Reshaping a minibinder against a DUF4258 protein

The starting design is an 85-residue minibinder that lays its first helix across a DUF4258 domain-containing protein from Alphaproteobacteria. All structures and changes in binding here come from computation, not experiment.

Target: MGKAARSNKEDAASRLRAMMNNGASVWYTRHAERDELPADGIAKIDVENMLRRCSVGLIEDRGGEETWHAQGKDNDGRALTVVVVAYDDTNSIKVITGWAGKRT

Starting design: NREELERELAEAEDDLNHKKWNRFWRGYYAQQVYRNFVKRNPGGSEAARREAAAMKAEIDEMLARFDREIEEDEERVRRLRAALQ

Predicted complex (target, then binder):
Amino acid sequence: MGKAARSNKEDAASRLRAMMNNGASVWYTRHAERDELPADGIAKIDVENMLRRCSVGLIEDRGGEETWHAQGKDNDGRALTVVVVAYDDTNSIKVITGWAGKRT
Amino acid sequence: NREELERELAEAEDDLNHKKWNRFWRGYYAQQVYRNFVKRNPGGSEAARREAAAMKAEIDEMLARFDREIEEDEERVRRLRAALQ
């Protein structure tokens, strides 16, 4: 069942990394792009690099969509959390929001 | 016109819902960092207690900013709903 596979954090992380390494399209919500990522100085390249080697710390249901909390570090060692939805059939990833840890 | 106001209301409601959800998760992770720090420093030296207090103050300030922004978004939603009556 696809729901059980998405509830497994290790499988979700492996799928995200594989999608990114296979050229997944990354789409950003206006909140992430205009407000939340810029507020913490997170560039799109930081997100995309992190997603290639991320883990998934939490899986939740958001309005009928399974969302994954992808976690990793940027090139400067900041801890990043980026909340995404993965669409396997279109090889695309939607970035809903993200933030950085300030104390690295 | 009415169609534009309905579109603006839908956008404002989405912004409000997103901000509340984002506040929850940012607060959740910040609190988790705080709790883990306290666990790793049982009995608390003065330096550890000072660092824990600083973490809590930063969390409180962040959440207060979110709460002010949410209140602004709620007011925007109320104005748009009133305009569509």

At one end of the interface, binder Glu11, Asp14 and Asp15 form salt bridges with target Arg30, and binder His18 meets His31 and Glu36 in the same helical region. Farther along, binder Trp21, Asn22, Trp25, Arg26 and Tyr29 reach the target's strands. Every replacement is in the binder, on its first helix unless stated otherwise.

Problem: What do E8Q, F24R and Y29H together do to the starting design?

Solution: Predicted affinity rises, and this mutant becomes the working design. His29 keeps the tyrosine's hydrogen bond to target His69 and its contact with Trp99, but no longer reaches Thr81. Binder Tyr28 now touches target Leu58, while binder Trp21 and Trp25 lose their hydrogen bonds to target Glu60. Positions 8 and 24 make no steady contact before or after, and no single replacement can take the credit.

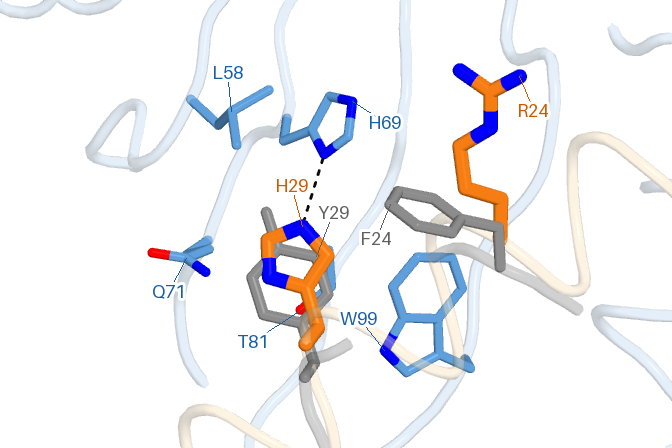
Y29H and F24R with target His69, Thr81 and Trp99; old side chains are gray, new ones orange and target residues blue. These views use one predicted model apiece and draw its polar contacts as dashes; the text goes by what most predictions agree on, which may be fewer bonds.

Problem: How does the working design respond to R26K with R40H?

Solution: The pair is predicted to be very damaging and is dropped. Binder Arg26 had formed a salt bridge with target Asp40 and rested against Trp99, whereas binder Arg40 had no steady contact. The mutant cannot be placed reliably on the target. Lysine keeps the charge but may miss arginine's reach and flat tip, although R40H could also contribute.

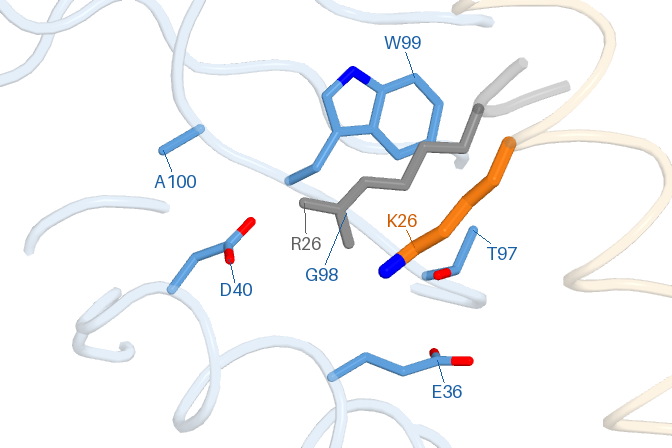
R26K with target Asp40 and Trp99.

Problem: What follows from E11D with R26Q?

Solution: Predicted affinity falls sharply, leaving no dependable binding mode, and neither is kept. Aspartate shortens an acid that paired with target Arg30, and glutamine removes the charge facing target Asp40. Either could account for the loss.

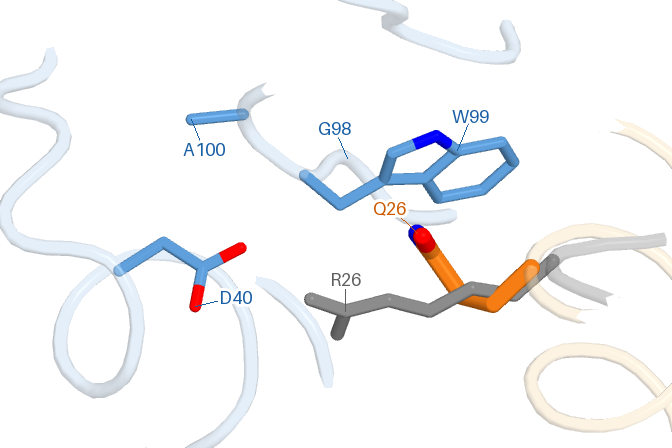
R26Q, overlaid on the earlier pose, with target Asp40 and Trp99.

Problem: How do E11Q, Y28R and V33I fare together?

Solution: This mutant is predicted to bind far more weakly and is set aside. It neutralizes a partner of target Arg30 and puts a charge where a ring met the hydrophobic target Leu58; binder Val33 had no lasting contact. With its position on the target uncertain, these are only possible causes.

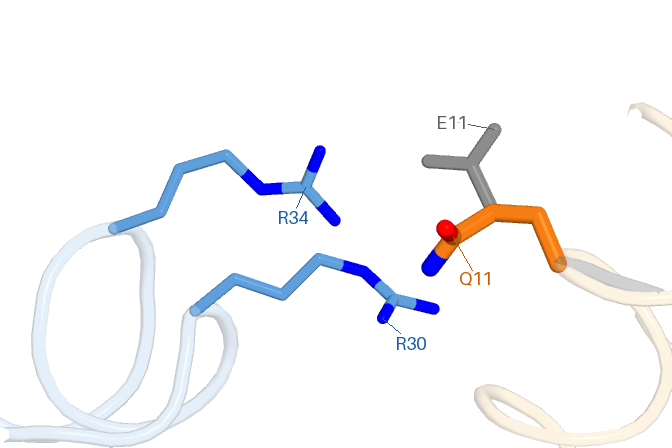
E11Q, overlaid on the earlier pose, with target Arg30 and Arg34.

Problem: What does N22L do alone?

Solution: It is predicted to be advantageous and joins the working design. Asn22 hydrogen-bonded to target Glu36 and Thr97; leucine nestles against both and also reaches Trp99. Nonpolar bulk may suit this spot because a buried amide must shed water to make its bonds. Elsewhere, binder Trp21 regains its hydrogen bond to target Glu60, and binder Glu58 pairs with target Lys102. Binder Glu11 loses a backbone hydrogen bond to target Arg30, and binder His18 leaves target Ile96.

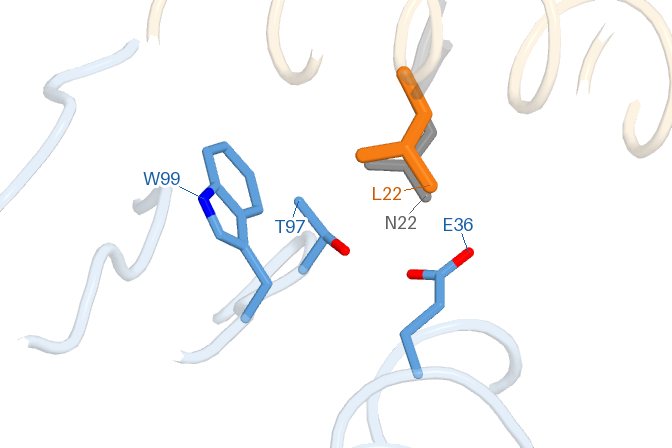
N22L with target Glu36, Thr97 and Trp99.

Problem: What is the effect of Y28L?

Solution: Predicted affinity is much lower, so tyrosine stays. Leucine loses the contact with target Leu58, probably because it is shorter. Binder His29 also stops leaning on target His69, and a new salt bridge from binder Arg24 to target Glu60 does not compensate.

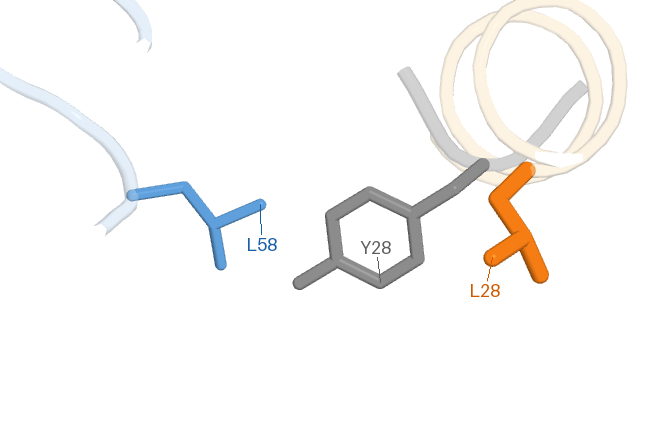
Y28L with target Leu58.

Problem: How does H18L compare with the working design?

Solution: It is expected to hurt badly and is discarded. His18 lay against target His31 and Glu36 and hydrogen-bonded to Glu36 and Arg62. Leucine cannot make such bonds, which may be why no convincing complex emerges.

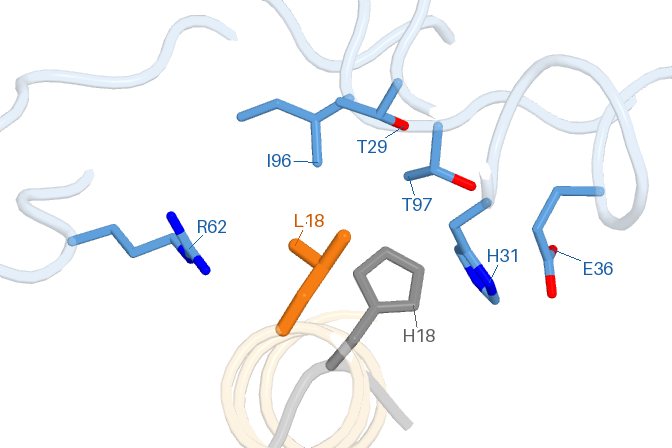
H18L with target His31, Glu36 and Arg62.

Problem: What happens with E58K, on the second helix?

Solution: Predicted affinity falls steeply, and Glu58 remains. The glutamate formed a salt bridge with Lys102 in a target loop. A lysine would plausibly repel that residue, though the mutant's placement is too uncertain to show it.

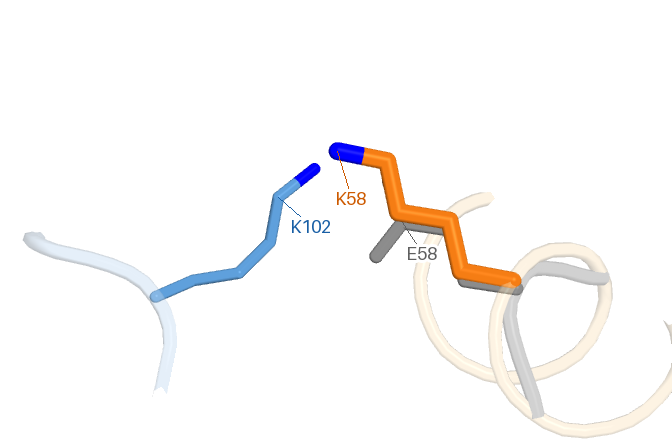
E58K, overlaid on the earlier pose, with target Lys102.

Problem: What comes of combining H18N and Y28R?

Solution: The combination is predicted to be severely damaging and is not adopted. It alters both the hydrogen-bonding partner of target Glu36 and Arg62 and the ring beside target Leu58. No trustworthy arrangement results, and the two effects cannot be separated.

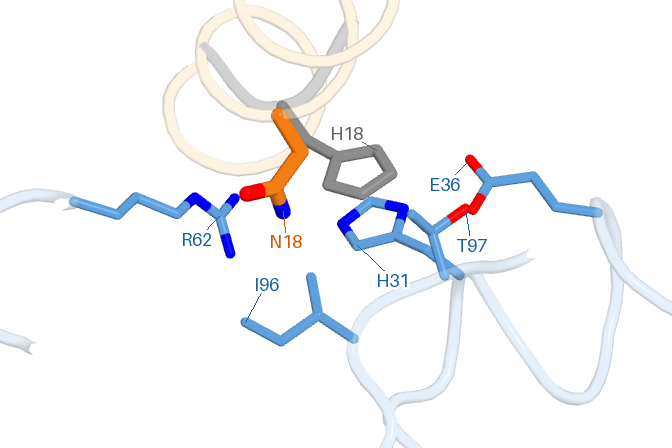
H18N, overlaid on the earlier pose, with target His31, Glu36 and Arg62.

Problem: Where do D15E and W21H take the design?

Solution: Predicted affinity is far lower, the fit is unresolved, and both are dropped. Trp21 hydrogen-bonded to target Glu60 and covered Arg62, Val83, Ile96 and Thr97, a surface probably too broad for histidine. Lengthening Asp15 could also disturb its contacts with target Arg30 and His31.

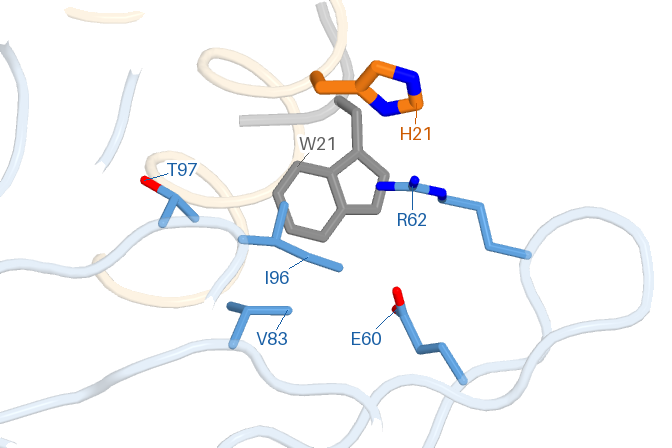
W21H with target Glu60, Arg62, Val83, Ile96 and Thr97.

Problem: What about R26K with E58A?

Solution: The mutant is predicted to bind much more weakly, so the working design stands. Lys26 loses arginine's contact with target Trp99, and Ala58 cannot pair with target Lys102. Binder His29 also loosens against target His69. New links from binder Asp15 to target His31 and from binder Arg24 to target Glu60 apparently fall short of replacing these.

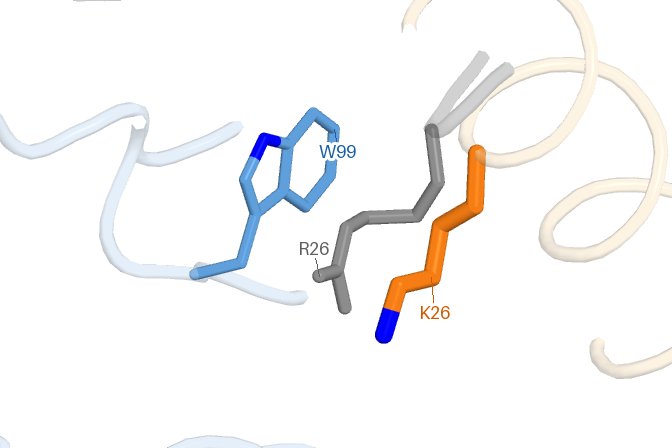
R26K with target Trp99.

Problem: What does H18N do by itself?

Solution: It is expected to hurt greatly even alone, and histidine is retained. No reliable complex is found. Asparagine can hydrogen-bond, so polarity seems insufficient: the reach and shape of the ring probably matter among target His31, Glu36 and Arg62.

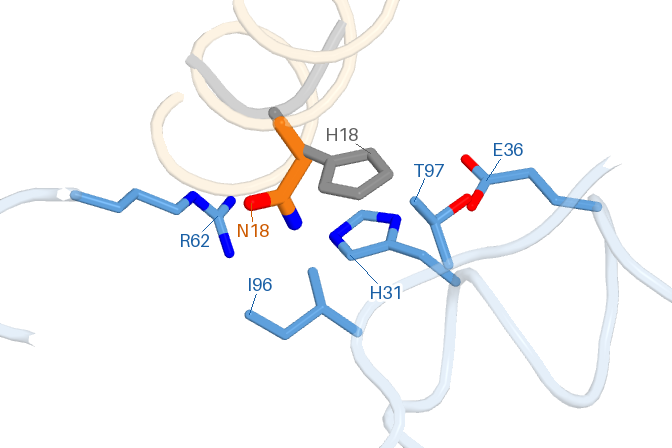
H18N, overlaid on the earlier pose, amid target His31, Glu36, Arg62 and Ile96.

Problem: How does a mutant with W25I and R26Y fare?

Solution: Its predicted affinity falls a long way, and it is not carried forward. Trp25 lay across target Leu58, Glu60 and His69, and Arg26 against Trp99. Without a credible structure, the contacts cannot say which replacement is responsible.

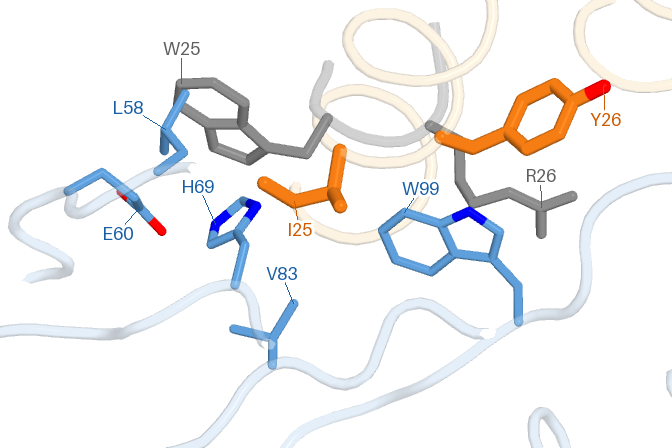
W25I and R26Y, overlaid on the earlier pose, with target Leu58, Glu60, His69 and Trp99.

Problem: What is the result of D15N?

Solution: It is predicted to be highly damaging, so Asp15 stays. Aspartate formed a salt bridge with target Arg30 and touched His31; the mutant finds no well-defined position. Since asparagine is nearly the same size, the missing charge is the likely cause.

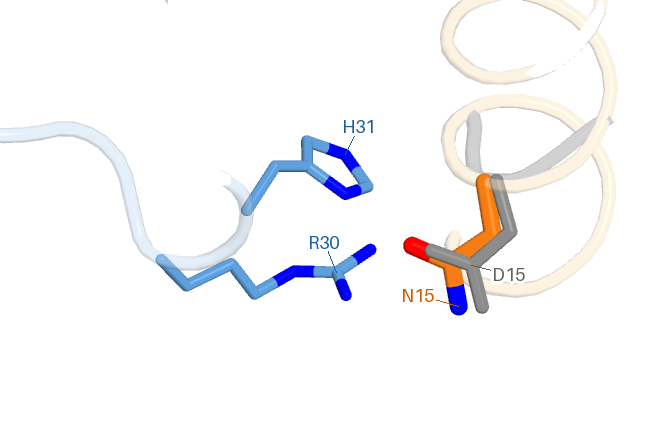
D15N, overlaid on the earlier pose, with target Arg30 and His31.

Problem: What do D14E and W25I do together?

Solution: This mutant is predicted to bind more tightly and becomes the working design. Glu14 keeps the salt bridge to target Arg30 and the hydrogen bond to His31, and now also rests against that histidine. Ile25 gives up target Leu58 and Glu60, keeps His69 and gains Trp99, perhaps fitting those rings more snugly. This comparison alone cannot divide the credit.

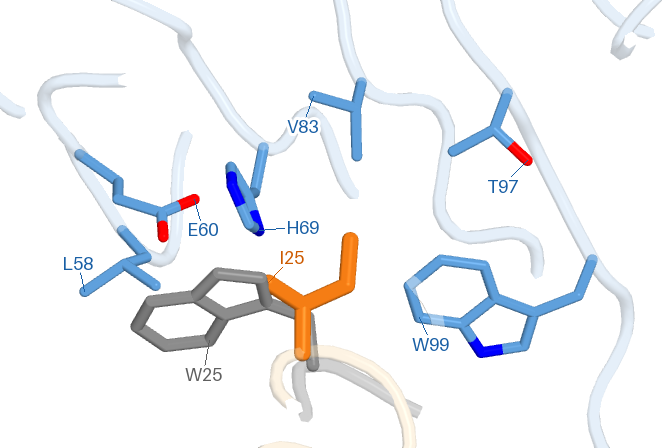
W25I with target Leu58, Glu60, His69 and Trp99.

Problem: What happens when E14D restores the aspartate?

Solution: The reversal is predicted to be tolerated, with about the same affinity, and the working design keeps Glu14. Asp14 retains the salt bridge and hydrogen bond, losing only the close fit against target His31. This points to W25I as the source of the preceding gain, and to R26Y as the likely trouble in the earlier pairing.

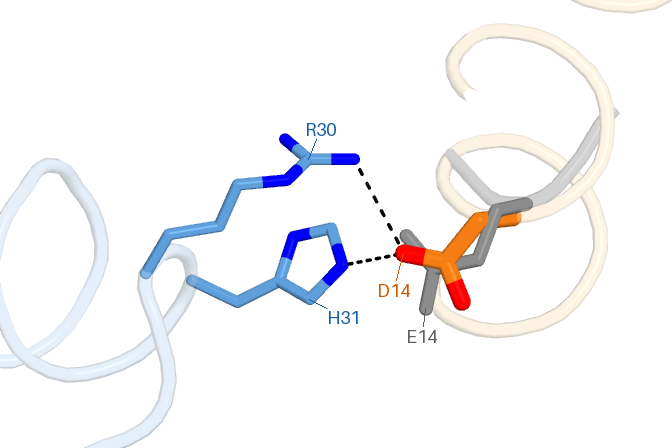
E14D with target Arg30 and His31.

The best design carries E8Q, D14E, N22L, F24R, W25I and Y29H. Its interface is modelled with confidence, and its predicted affinity is far higher than that of the starting design.

Final design: NREELERQLAEAEEDLNHKKWLRRIRGYHAQQVYRNFVKRNPGGSEAARREAAAMKAEIDEMLARFDREIEEDEERVRRLRAALQ

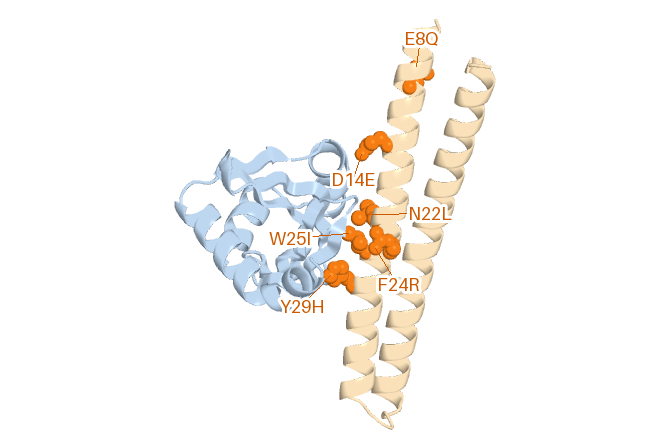
The final complex, with the target pale blue, the binder pale orange and side chains that differ from the start as orange spheres.

The predictions favor acids at binder positions 11, 14 and 15 around target Arg30, with either length serving at 14, and glutamate at 58 opposite target Lys102. In the middle they favor histidine at 18 for hydrogen bonding to target Glu36, then compact hydrophobic side chains: leucine at 22 against target Glu36 and Thr97, and isoleucine at 25 against His69 and Trp99. Tyrosine at 28 supplies the reach to target Leu58.

Other choices rest only on combined replacements: binder Trp21 over target Val83 and Ile96, Arg26 against target Trp99, His29 at target His69, and Arg24, which pairs with target Glu60 in the final model. The predictions argue against neutralizing position 15, reversing the charge at 58, putting leucine or asparagine at 18, or shortening 28 to leucine. Every mutant that replaces Arg26, even with lysine, is also predicted to bind far more weakly.